Designing an antibody against a bacterial nucleotidyltransferase

The site on this bacterial nucleotidyltransferase mixes acidic, basic and greasy side chains across helices and a loop. A binder has to cover the nonpolar surface while finding partners for the charged groups it takes away from water.

The target sequence: MIKYEALLEELGESLKRLDEALREQKTGFTRDSAIKRFELAFDLAWKSIKTFLEARGISCNSPISCFREAYREGVIGLEDVWIDMVKTRNKTAYVYNEILAEETFGELPRILEALNQLLSKLREN

The starting antibody Fv: VH: EVKLEESGGGLVQPGRSMKLSCVASGFSISDKIMNWVRQSPEKGLEWIAQILPKQMSYETYYSDSVKGRFTISRDDSKSSVYLQMKNLRSEDMGIYYCTWLKKDALNWGQGTSVTVSS VL: DVVMTQTPLSLPVSLGDQASISCRSSQSLLQFNSNSPLHWYLQKPGQSPKLLIHRLSERASGVPDRFSGSGSGTDFTLKISRVEAEDLGVYFCSQSLFFPITFGGGTKLELK

Here is the predicted structure of the unmutated complex.
């Protein structure tokens, strides 16, 4: 309970920081900052889902399996953004490549929207 | 060239069965959410069925109008999606499109016509 | 299900006219960090629908700038600044925020 609430608070702060980076005038530095903030938000999101599901007797041990189980539990919707988010997270290992960094950055607004909706849903339960 | 090509439509009597096929080329469907959408003069465009990719355990969803009668399936190794339609009714008549989601929007095949007539 | 209502059902025009098509959703599609997942498709005679406007206002590849999409919340508009013969057909709005995806009834753009 207290650990879960702290995890949701960390997720909320990470999403706020990601939003701030996306609202800045785009530069190589603000792009790279947004990508780093996305990495943290993503990790906190699927771990928040994992903790939520464990309280309900449901196990998941990877981002995609946690998203699948979260969908089954009605915590997230049937949107391709969850599949795309995992792909985008995997691309962040290659952001030294300018093309991949730009592709990753372009995905972040839609991802931020989905993650904010997830946080709202997790706080309701 | 990215495309979806549907086949298997035609004339069928009420109460009979028909199976539609969709073959994708120019891209991999293995991580895509695939749908069937039908178009009729009476109801316009209507989402019918959805199948999730392997990493989402191939979960399937159906509109209430076809639930229990239609089955969506896929074979990723053949780049194919199928719609098995049983106990067809006159209201099932229309053009059936195979579709896939790309960033929340649908990408459409060419369609295959289904005519249900006695 | 989210009901999408288009008006008009038929829009007769002369070539060169400005055209405006309305789409209204039964639930708000408002988003704060990205554009609403409200899309426009054009179905030309004898063809399948093709994406015209993605996520409110982003033109799909190859779509000329005479097409523009706008709106917010529950009210959305597609505008064509100068109608050309290749623009004739049926326009559909669609929302993909709420499952299942739903479509407007279509607006037929046709010559007077």
């Amino acid at each position: 309970m207290i650990k879960y609430e702290a995890l949701l608070e960390e997720l909320g702060e990470s999403l706020k920081r990601l939003d701030e980076a996306l609202r800045e005038q785009k530069t190589g530095f603000t792009r790279d900052s947004a990508i780093k903030r996305f990495e943290l938000a993503f990790d906190l999101a699927w771990k928040s889902i994992k903790t939520f599901l464990e309280a309900r007797g449901i196990s998941c041990n990877s981002p995609i399996s946690c998203f699948r189980e979260a969908y089954r539990e009605g915590v997230i919707g049937l949107e391709d953004v969850w599949i795309d988010m995992v792909k985008t997270r995997n691309k962040t290992a290659y952001v030294y490549n300018e093309i991949l960094a730009e592709e990753t950055f372009g995905e972040l607004p839609r991802i931020l929207e989905a993650l904010n909706q997830l946080l709202s849903k997790l706080r309701e339960n | 060239e990215v495309k979806l090509e549907e086949s298997g439509g035609g004339l069928v009597q009420p109460g009979r069965s028909m199976k539609l096929s969709c073959v994708a080329s120019g891209f991999s469907i293995s991580d895509k959410i695939m749908n069937w959408v039908r178009q009729s003069p009476e109801k316009g465009l209507e989402w019918i069925a959805q199948i999730l990719p392997k990493q989402m355990s191939y979960e399937t969803y159906y509109s209430d109008s076809v639930k229990g009668r239609f089955t969506i399936s896929r074979d990723d190794s053949k780049s194919s999606v199928y719609l098995q339609m049983k106990n067809l009714r006159s209201e099932d008549m229309g053009i059936y499109y195979c579709t896939w989601l790309k960033k929340d929007a649908l990408n459409w095949g060419q369609g295959t016509s289904v005519t249900v007539s006695s | 299900d989210v009901v999408m209502t288009q008006t008009p059902l038929s829009l007769p025009v002369s070539l060169g006219d400005q055209a405006s098509i309305s789409c209204r959703s039964s639930q708000s599609l408002l988003q704060f960090n990205s554009n609403s997942p409200l899309h426009w498709y054009l179905q030309k005679p004898g063809q399948s629908p093709k994406l015209l406007i993605h996520r409110l206002s982003e033109r799909a590849s190859g779509v000329p700038d005479r097409f523009s999409g706008s709106g917010s919340g529950t009210d959305f508009t597609l505008k064509i600044s100068r109608v050309e013969a290749e623009d004739l057909g049926v326009y559909f709005c669609s929302q993909s925020l709420f499952f299942p995806i739903t479509f407007g009834g279509g607006t037929k753009l046709e010559l007077k």

Nothing here is measured experimentally: structures and binding effects alike are computational predictions. Binder residues carry H: for the heavy chain or L: for the light chain, numbered sequentially along each; residues without a prefix belong to the target. Each round mutates the best design so far and is judged against it.

Round 1. Would F to R at position L:99, in CDR-L3, make a stronger or a weaker candidate?

Prediction: Stronger, it seems, and the mutation is kept. The phenylalanine rests on L78, whereas arginine lies against Y71 and hydrogen-bonds to the backbone of R72. Its long stem and polar tip may suit this mixed surface. Elsewhere, H:E59 gains a salt bridge with R68, while H:K103 loses one with E107.

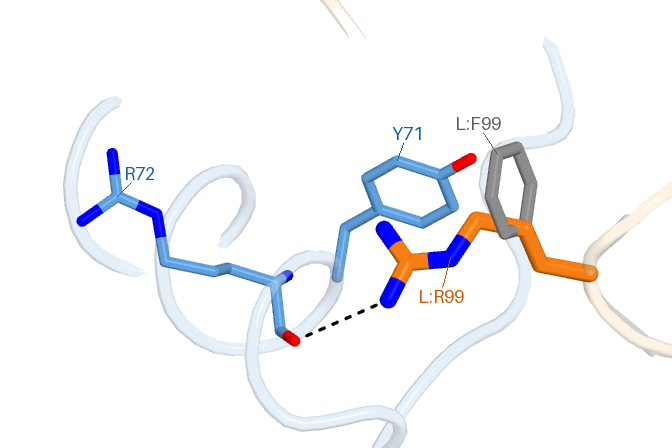
F to R at L:99 beside Y71 and R72, with the old side chain gray, the new one orange and target residues blue. Only one of the repeated predictions is pictured each time, with dashes for its possible hydrogen bonds; a bond that most other predictions lack is treated as absent in the text.

Round 2. Does S to L at position L:34, in CDR-L1, loosen the binder's hold?

Prediction: No, the hold becomes firmer, so leucine stays. Serine has no lasting contact here. Leucine settles against P109, R110 and E113, and its backbone hydrogen-bonds to E113. Even charged residues have nonpolar stems, and covering them probably helps.

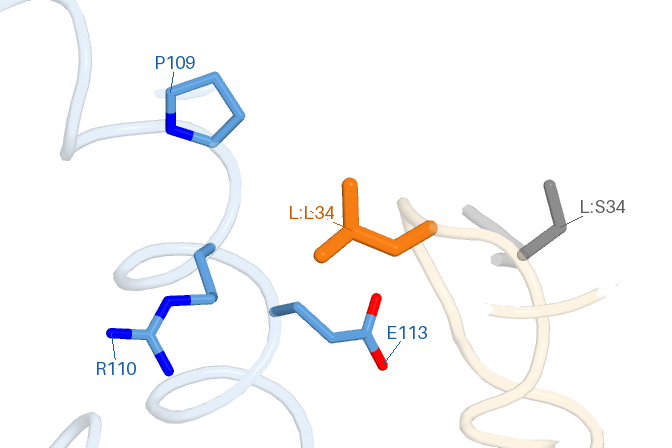
S to L at L:34, with P109, R110 and E113.

Round 3. Weaker or stronger: the binder with Q to M at position H:55 and I to N at position L:101?

Prediction: Stronger, and both are carried forward. In CDR-H2, glutamine touches only I64, while methionine also reaches I83 and V86, a greasy patch suited to a flexible nonpolar chain. In CDR-L3, asparagine gives up the isoleucine's contact with L78. Methionine is the plausible contributor, but neither mutation is tested alone.

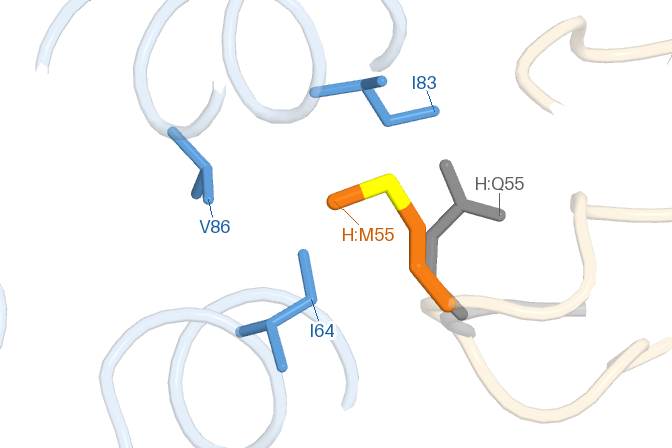
Q to M at H:55, with I64, I83 and V86.

Round 4. Is D to N at position H:104, in CDR-H3, worth synthesizing for tighter binding?

Prediction: No, it probably binds far worse, and aspartate stays. Asparagine keeps the backbone hydrogen bond to D80 but loses the salt bridge with R110. That pairing apparently outweighs any repulsion between the aspartate and nearby D80.

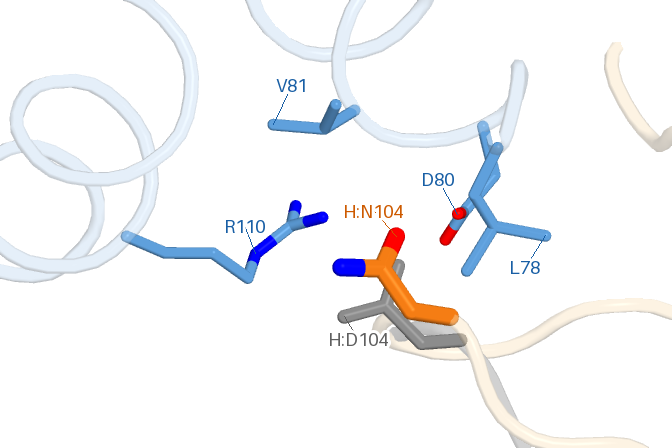
D to N at H:104, with D80 and R110.

Round 5. What is the binding outcome of Q to E at position H:50, F to H at position L:32 and N to Y at position L:33?

Prediction: Essentially unchanged, so none is adopted. Glutamate preserves the glutamine's hydrogen bond to Y71 but brings negative charge near E79. Histidine loses the phenylalanine's contacts with N116, Q117 and S120. Tyrosine reaches D19 and lies against N116, replacing a hydrogen bond there. Gains and losses may cancel.

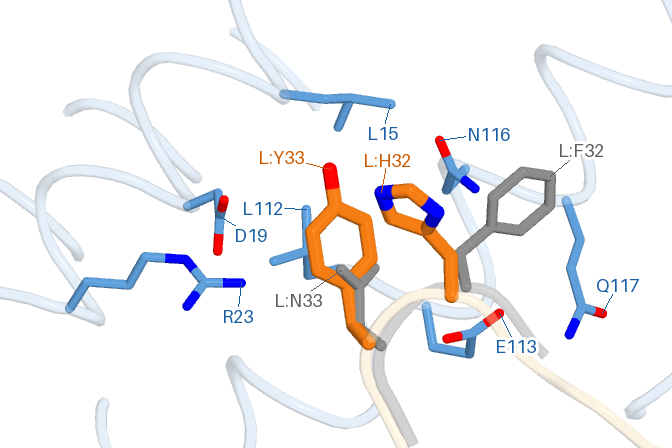
N to Y at L:33 and F to H at L:32, with D19, L112, E113, N116 and Q117.

Round 6. Briefly, what does L to R at position L:34 do to binding?

Prediction: Impairs it, and leucine remains. Arginine might look like a partner for E113, yet it forms no stable contact, and the leucine's fit against P109, R110 and E113 is lost. As with serine, a polar side chain seems to leave this patch uncovered.

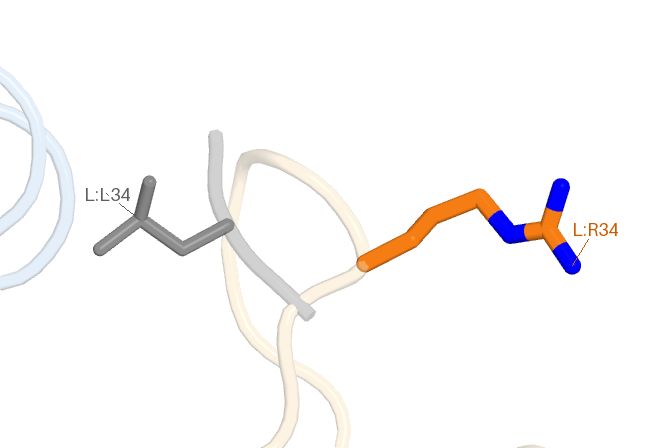
L to R at L:34, with no target residue near enough to draw.

Round 7. Would S to N at position H:57, F to L at position L:32 and R to G at position L:55 make a stronger or a weaker candidate?

Prediction: Much weaker, it seems, so all are dropped. Asparagine still touches R68 but lacks the serine's hydrogen bond. Leucine keeps N116 while losing Q117, S120 and the backbone bond to E113. Glycine removes an arginine in CDR-L2 that only grazes R110. The blame cannot be divided among them.

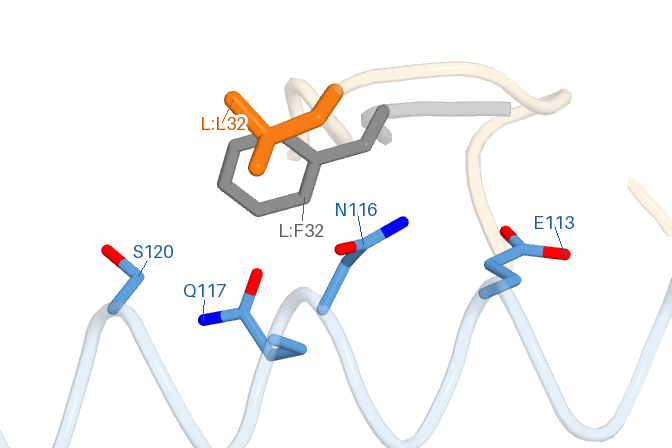
F to L at L:32, with E113, N116, Q117 and S120.

Round 8. Does D to G at position H:31, in CDR-H1, reduce the binder's hold?

Prediction: Yes, the hold is reduced, and aspartate is retained. Its salt bridge with K87 disappears, and glycine merely brushes I83 and K87. With no other contacts shifting, the lost charge pair is the likely cause.

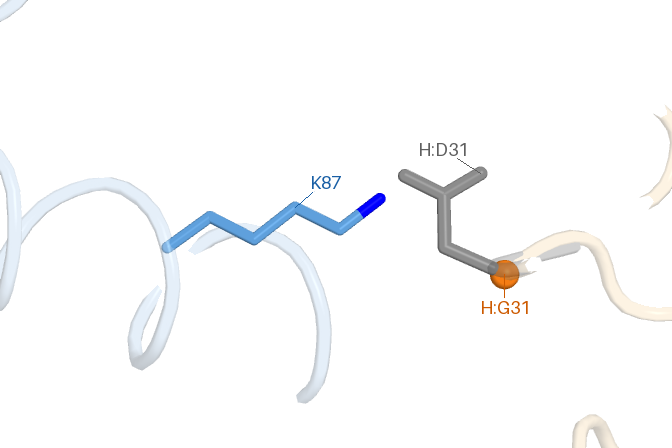
D to G at H:31, with K87.

Round 9. Weaker or stronger: D to L at position H:31, L to R at position H:52 and F to V at position L:32?

Prediction: Much weaker, and the set is discarded. Like glycine, leucine at H:31 cannot pair with K87. Arginine at H:52 trades contact with Y71 for contact with L78 and a hydrogen bond to its backbone. Valine loses N116, Q117 and S120. Several losses probably add up.

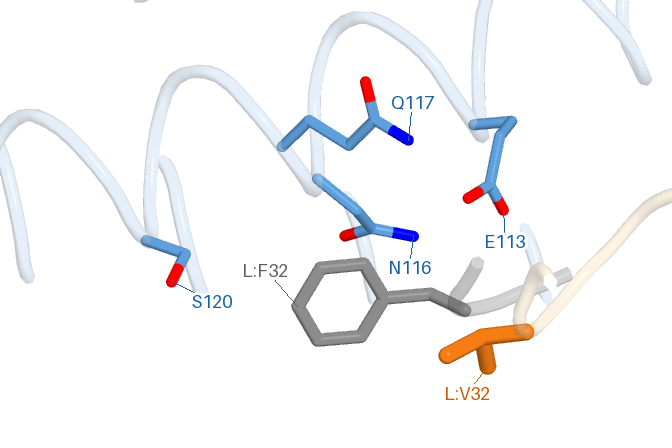
F to V at L:32, with E113, N116, Q117 and S120.

Round 10. For tighter binding, is it worth making L to G at position H:52, D to E at position H:104 and L to V at position L:34?

Prediction: No, this probably binds worse, so none is kept. Glutamate preserves the R110 salt bridge. Valine covers the same patch as leucine but lacks the backbone bond to E113. Glycine abandons Y71, as do H:Q50 and H:Y61. The loosening around Y71 may matter most, though nothing isolates it.

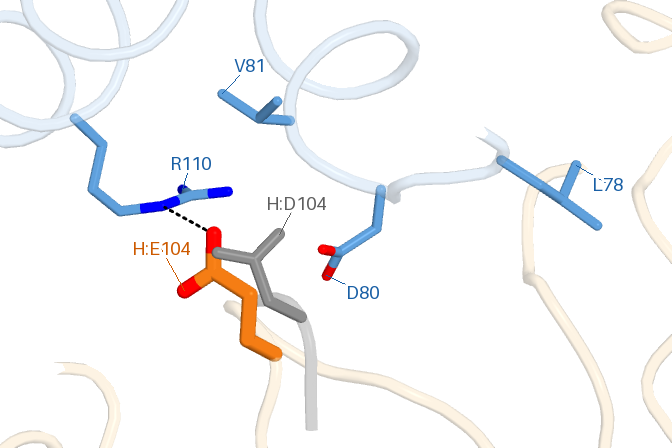
D to E at H:104, with D80 and R110.

Round 11. How would you characterise binding after K to Y at position H:103, in CDR-H3?

Prediction: About unchanged, and lysine stays. Tyrosine keeps the backbone hydrogen bond to D80 and still leans on R110, but loses the salt bridge with E107. That bridge therefore appears dispensable, at least with an aromatic replacement.

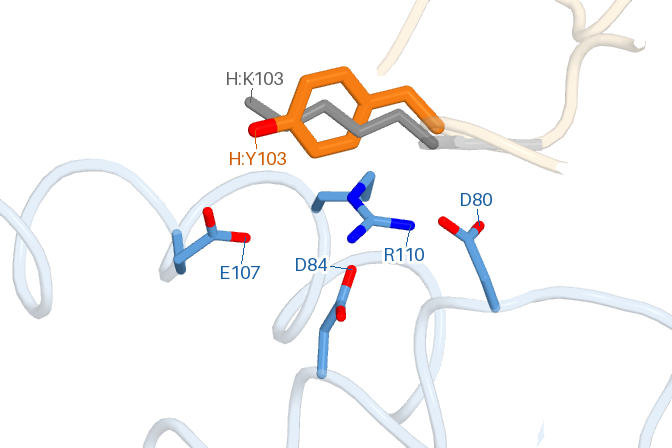
K to Y at H:103, with D80, E107 and R110.

Round 12. Briefly, how do D to N at position H:104 and L to G at position L:97 affect binding?

Prediction: They impair it, and both are set aside. Asparagine now hydrogen-bonds to E79 and R110. In CDR-L3, glycine replaces a leucine that skims Q117 and makes backbone hydrogen bonds with G77 and E79. These bonds may soften the loss seen in round 4, but they do not seem to replace the salt bridge.

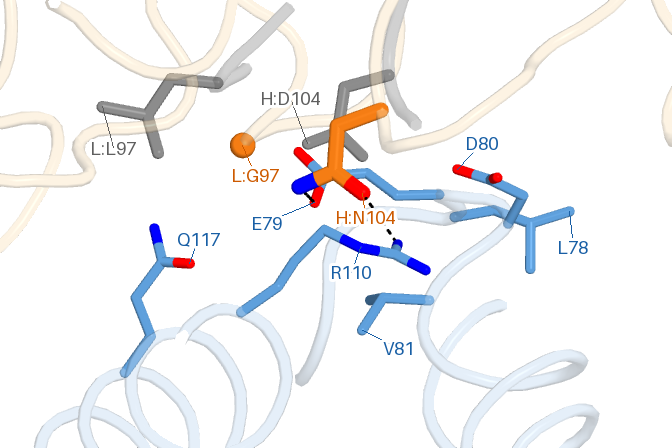
D to N at H:104 and L to G at L:97, with E79, D80, R110 and Q117.

Round 13. Would L to I at position H:101 and D to N at position H:104 make a stronger or a weaker candidate?

Prediction: Much weaker, it seems, and neither is taken forward. In CDR-H3, isoleucine keeps the leucine's contact with D80 and adds L78. Asparagine touches E79 but again forfeits the R110 salt bridge. Since that mutation alone is predicted to cost heavily, isoleucine need not be at fault.

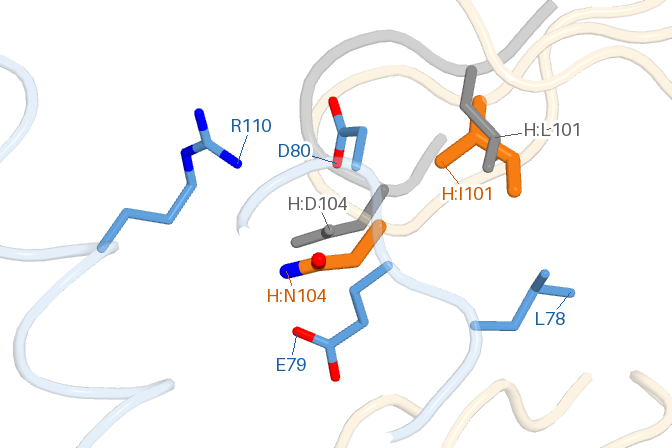
D to N at H:104 and L to I at H:101, with L78, E79, D80 and R110.

Round 14. Do L to I at position H:101, P to F at position L:37 and N to R at position L:101 loosen the hold?

Prediction: No, the hold becomes firmer, and all three are kept. Isoleucine touches E79 as well as D80. Neither the proline in CDR-L1 nor the asparagine has a lasting contact, whereas phenylalanine spans L78 and E113 and arginine forms a salt bridge with E79. H:Q50 also hydrogen-bonds to E79. Engaging this loop plausibly outweighs some lost CDR-L1 contacts, though the credit is shared.

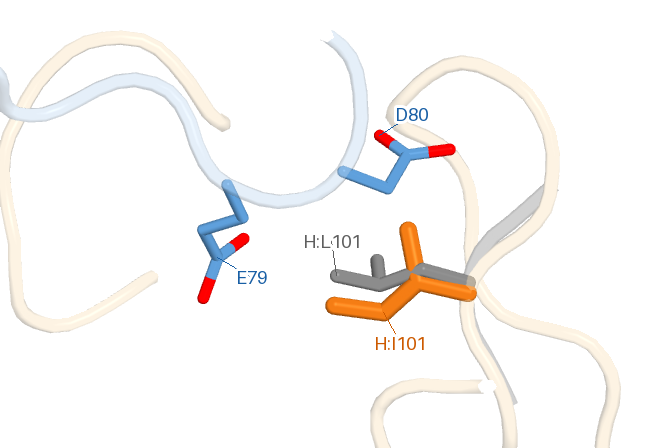
L to I at H:101, with E79 and D80.

Round 15. Weaker or stronger: the binder with S to Y at position H:57, in CDR-H2?

Prediction: Weaker, so serine remains. Tyrosine lies against R68 but, like asparagine earlier, loses the hydrogen bond. A small hydroxyl side chain seems best placed to make it.

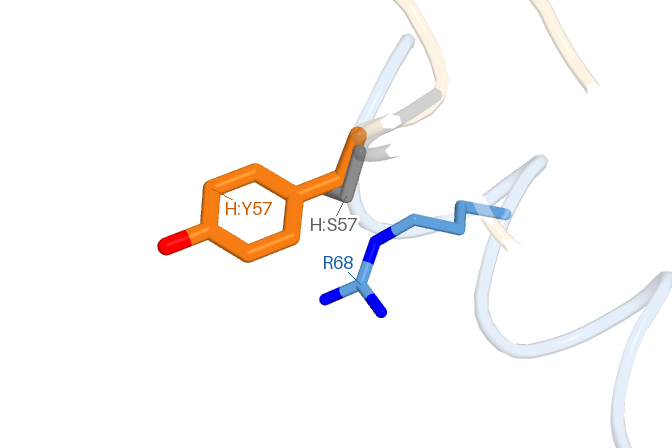
S to Y at H:57, with R68.

Round 16. Are F to G at position L:32 and F to G at position L:37 worth synthesizing for tighter binding?

Prediction: No, the variant probably binds worse, and both rings stay. L:F32 touches N116 and L:F37 touches L78 and E113, while neither glycine holds onto anything. Lost surface coverage and a floppier loop could both contribute.

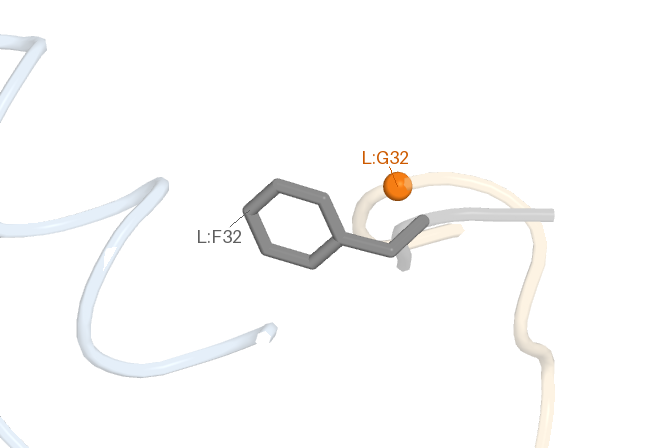
F to G at L:32, with no target residue near enough to draw.

The best design overall comes from round 14. It carries H:M55, H:I101, L:L34, L:F37, L:R99 and L:R101, and is predicted to bind far better than the start, with a confidently modelled interface.

Its sequence: VH: EVKLEESGGGLVQPGRSMKLSCVASGFSISDKIMNWVRQSPEKGLEWIAQILPKMMSYETYYSDSVKGRFTISRDDSKSSVYLQMKNLRSEDMGIYYCTWIKKDALNWGQGTSVTVSS VL: DVVMTQTPLSLPVSLGDQASISCRSSQSLLQFNLNSFLHWYLQKPGQSPKLLIHRLSERASGVPDRFSGSGSGTDFTLKISRVEAEDLGVYFCSQSLFRPRTFGGGTKLELK

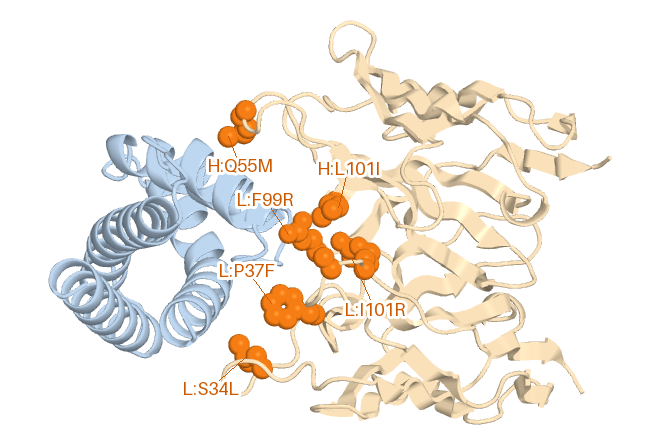
The final complex, with the target pale blue, the binder pale orange and side chains that differ from the start as orange spheres.

For this target, the predictions favor acidic side chains at H:104 facing R110 and at H:31 facing K87, serine at H:57 bonding to R68, leucine at L:34 beside E113, and arginine at L:99 against Y71. On evidence from combined mutations, they also favor methionine at H:55 over I64, I83 and V86, leucine at H:52 against Y71, aromatic rings at L:32 and L:37, and arginine at L:101 facing E79. H:103 tolerates lysine or tyrosine. The predictions argue against neutralizing H:104 or H:31, enlarging H:57, putting arginine at L:34, or trimming the contacting nonpolar side chains to glycine.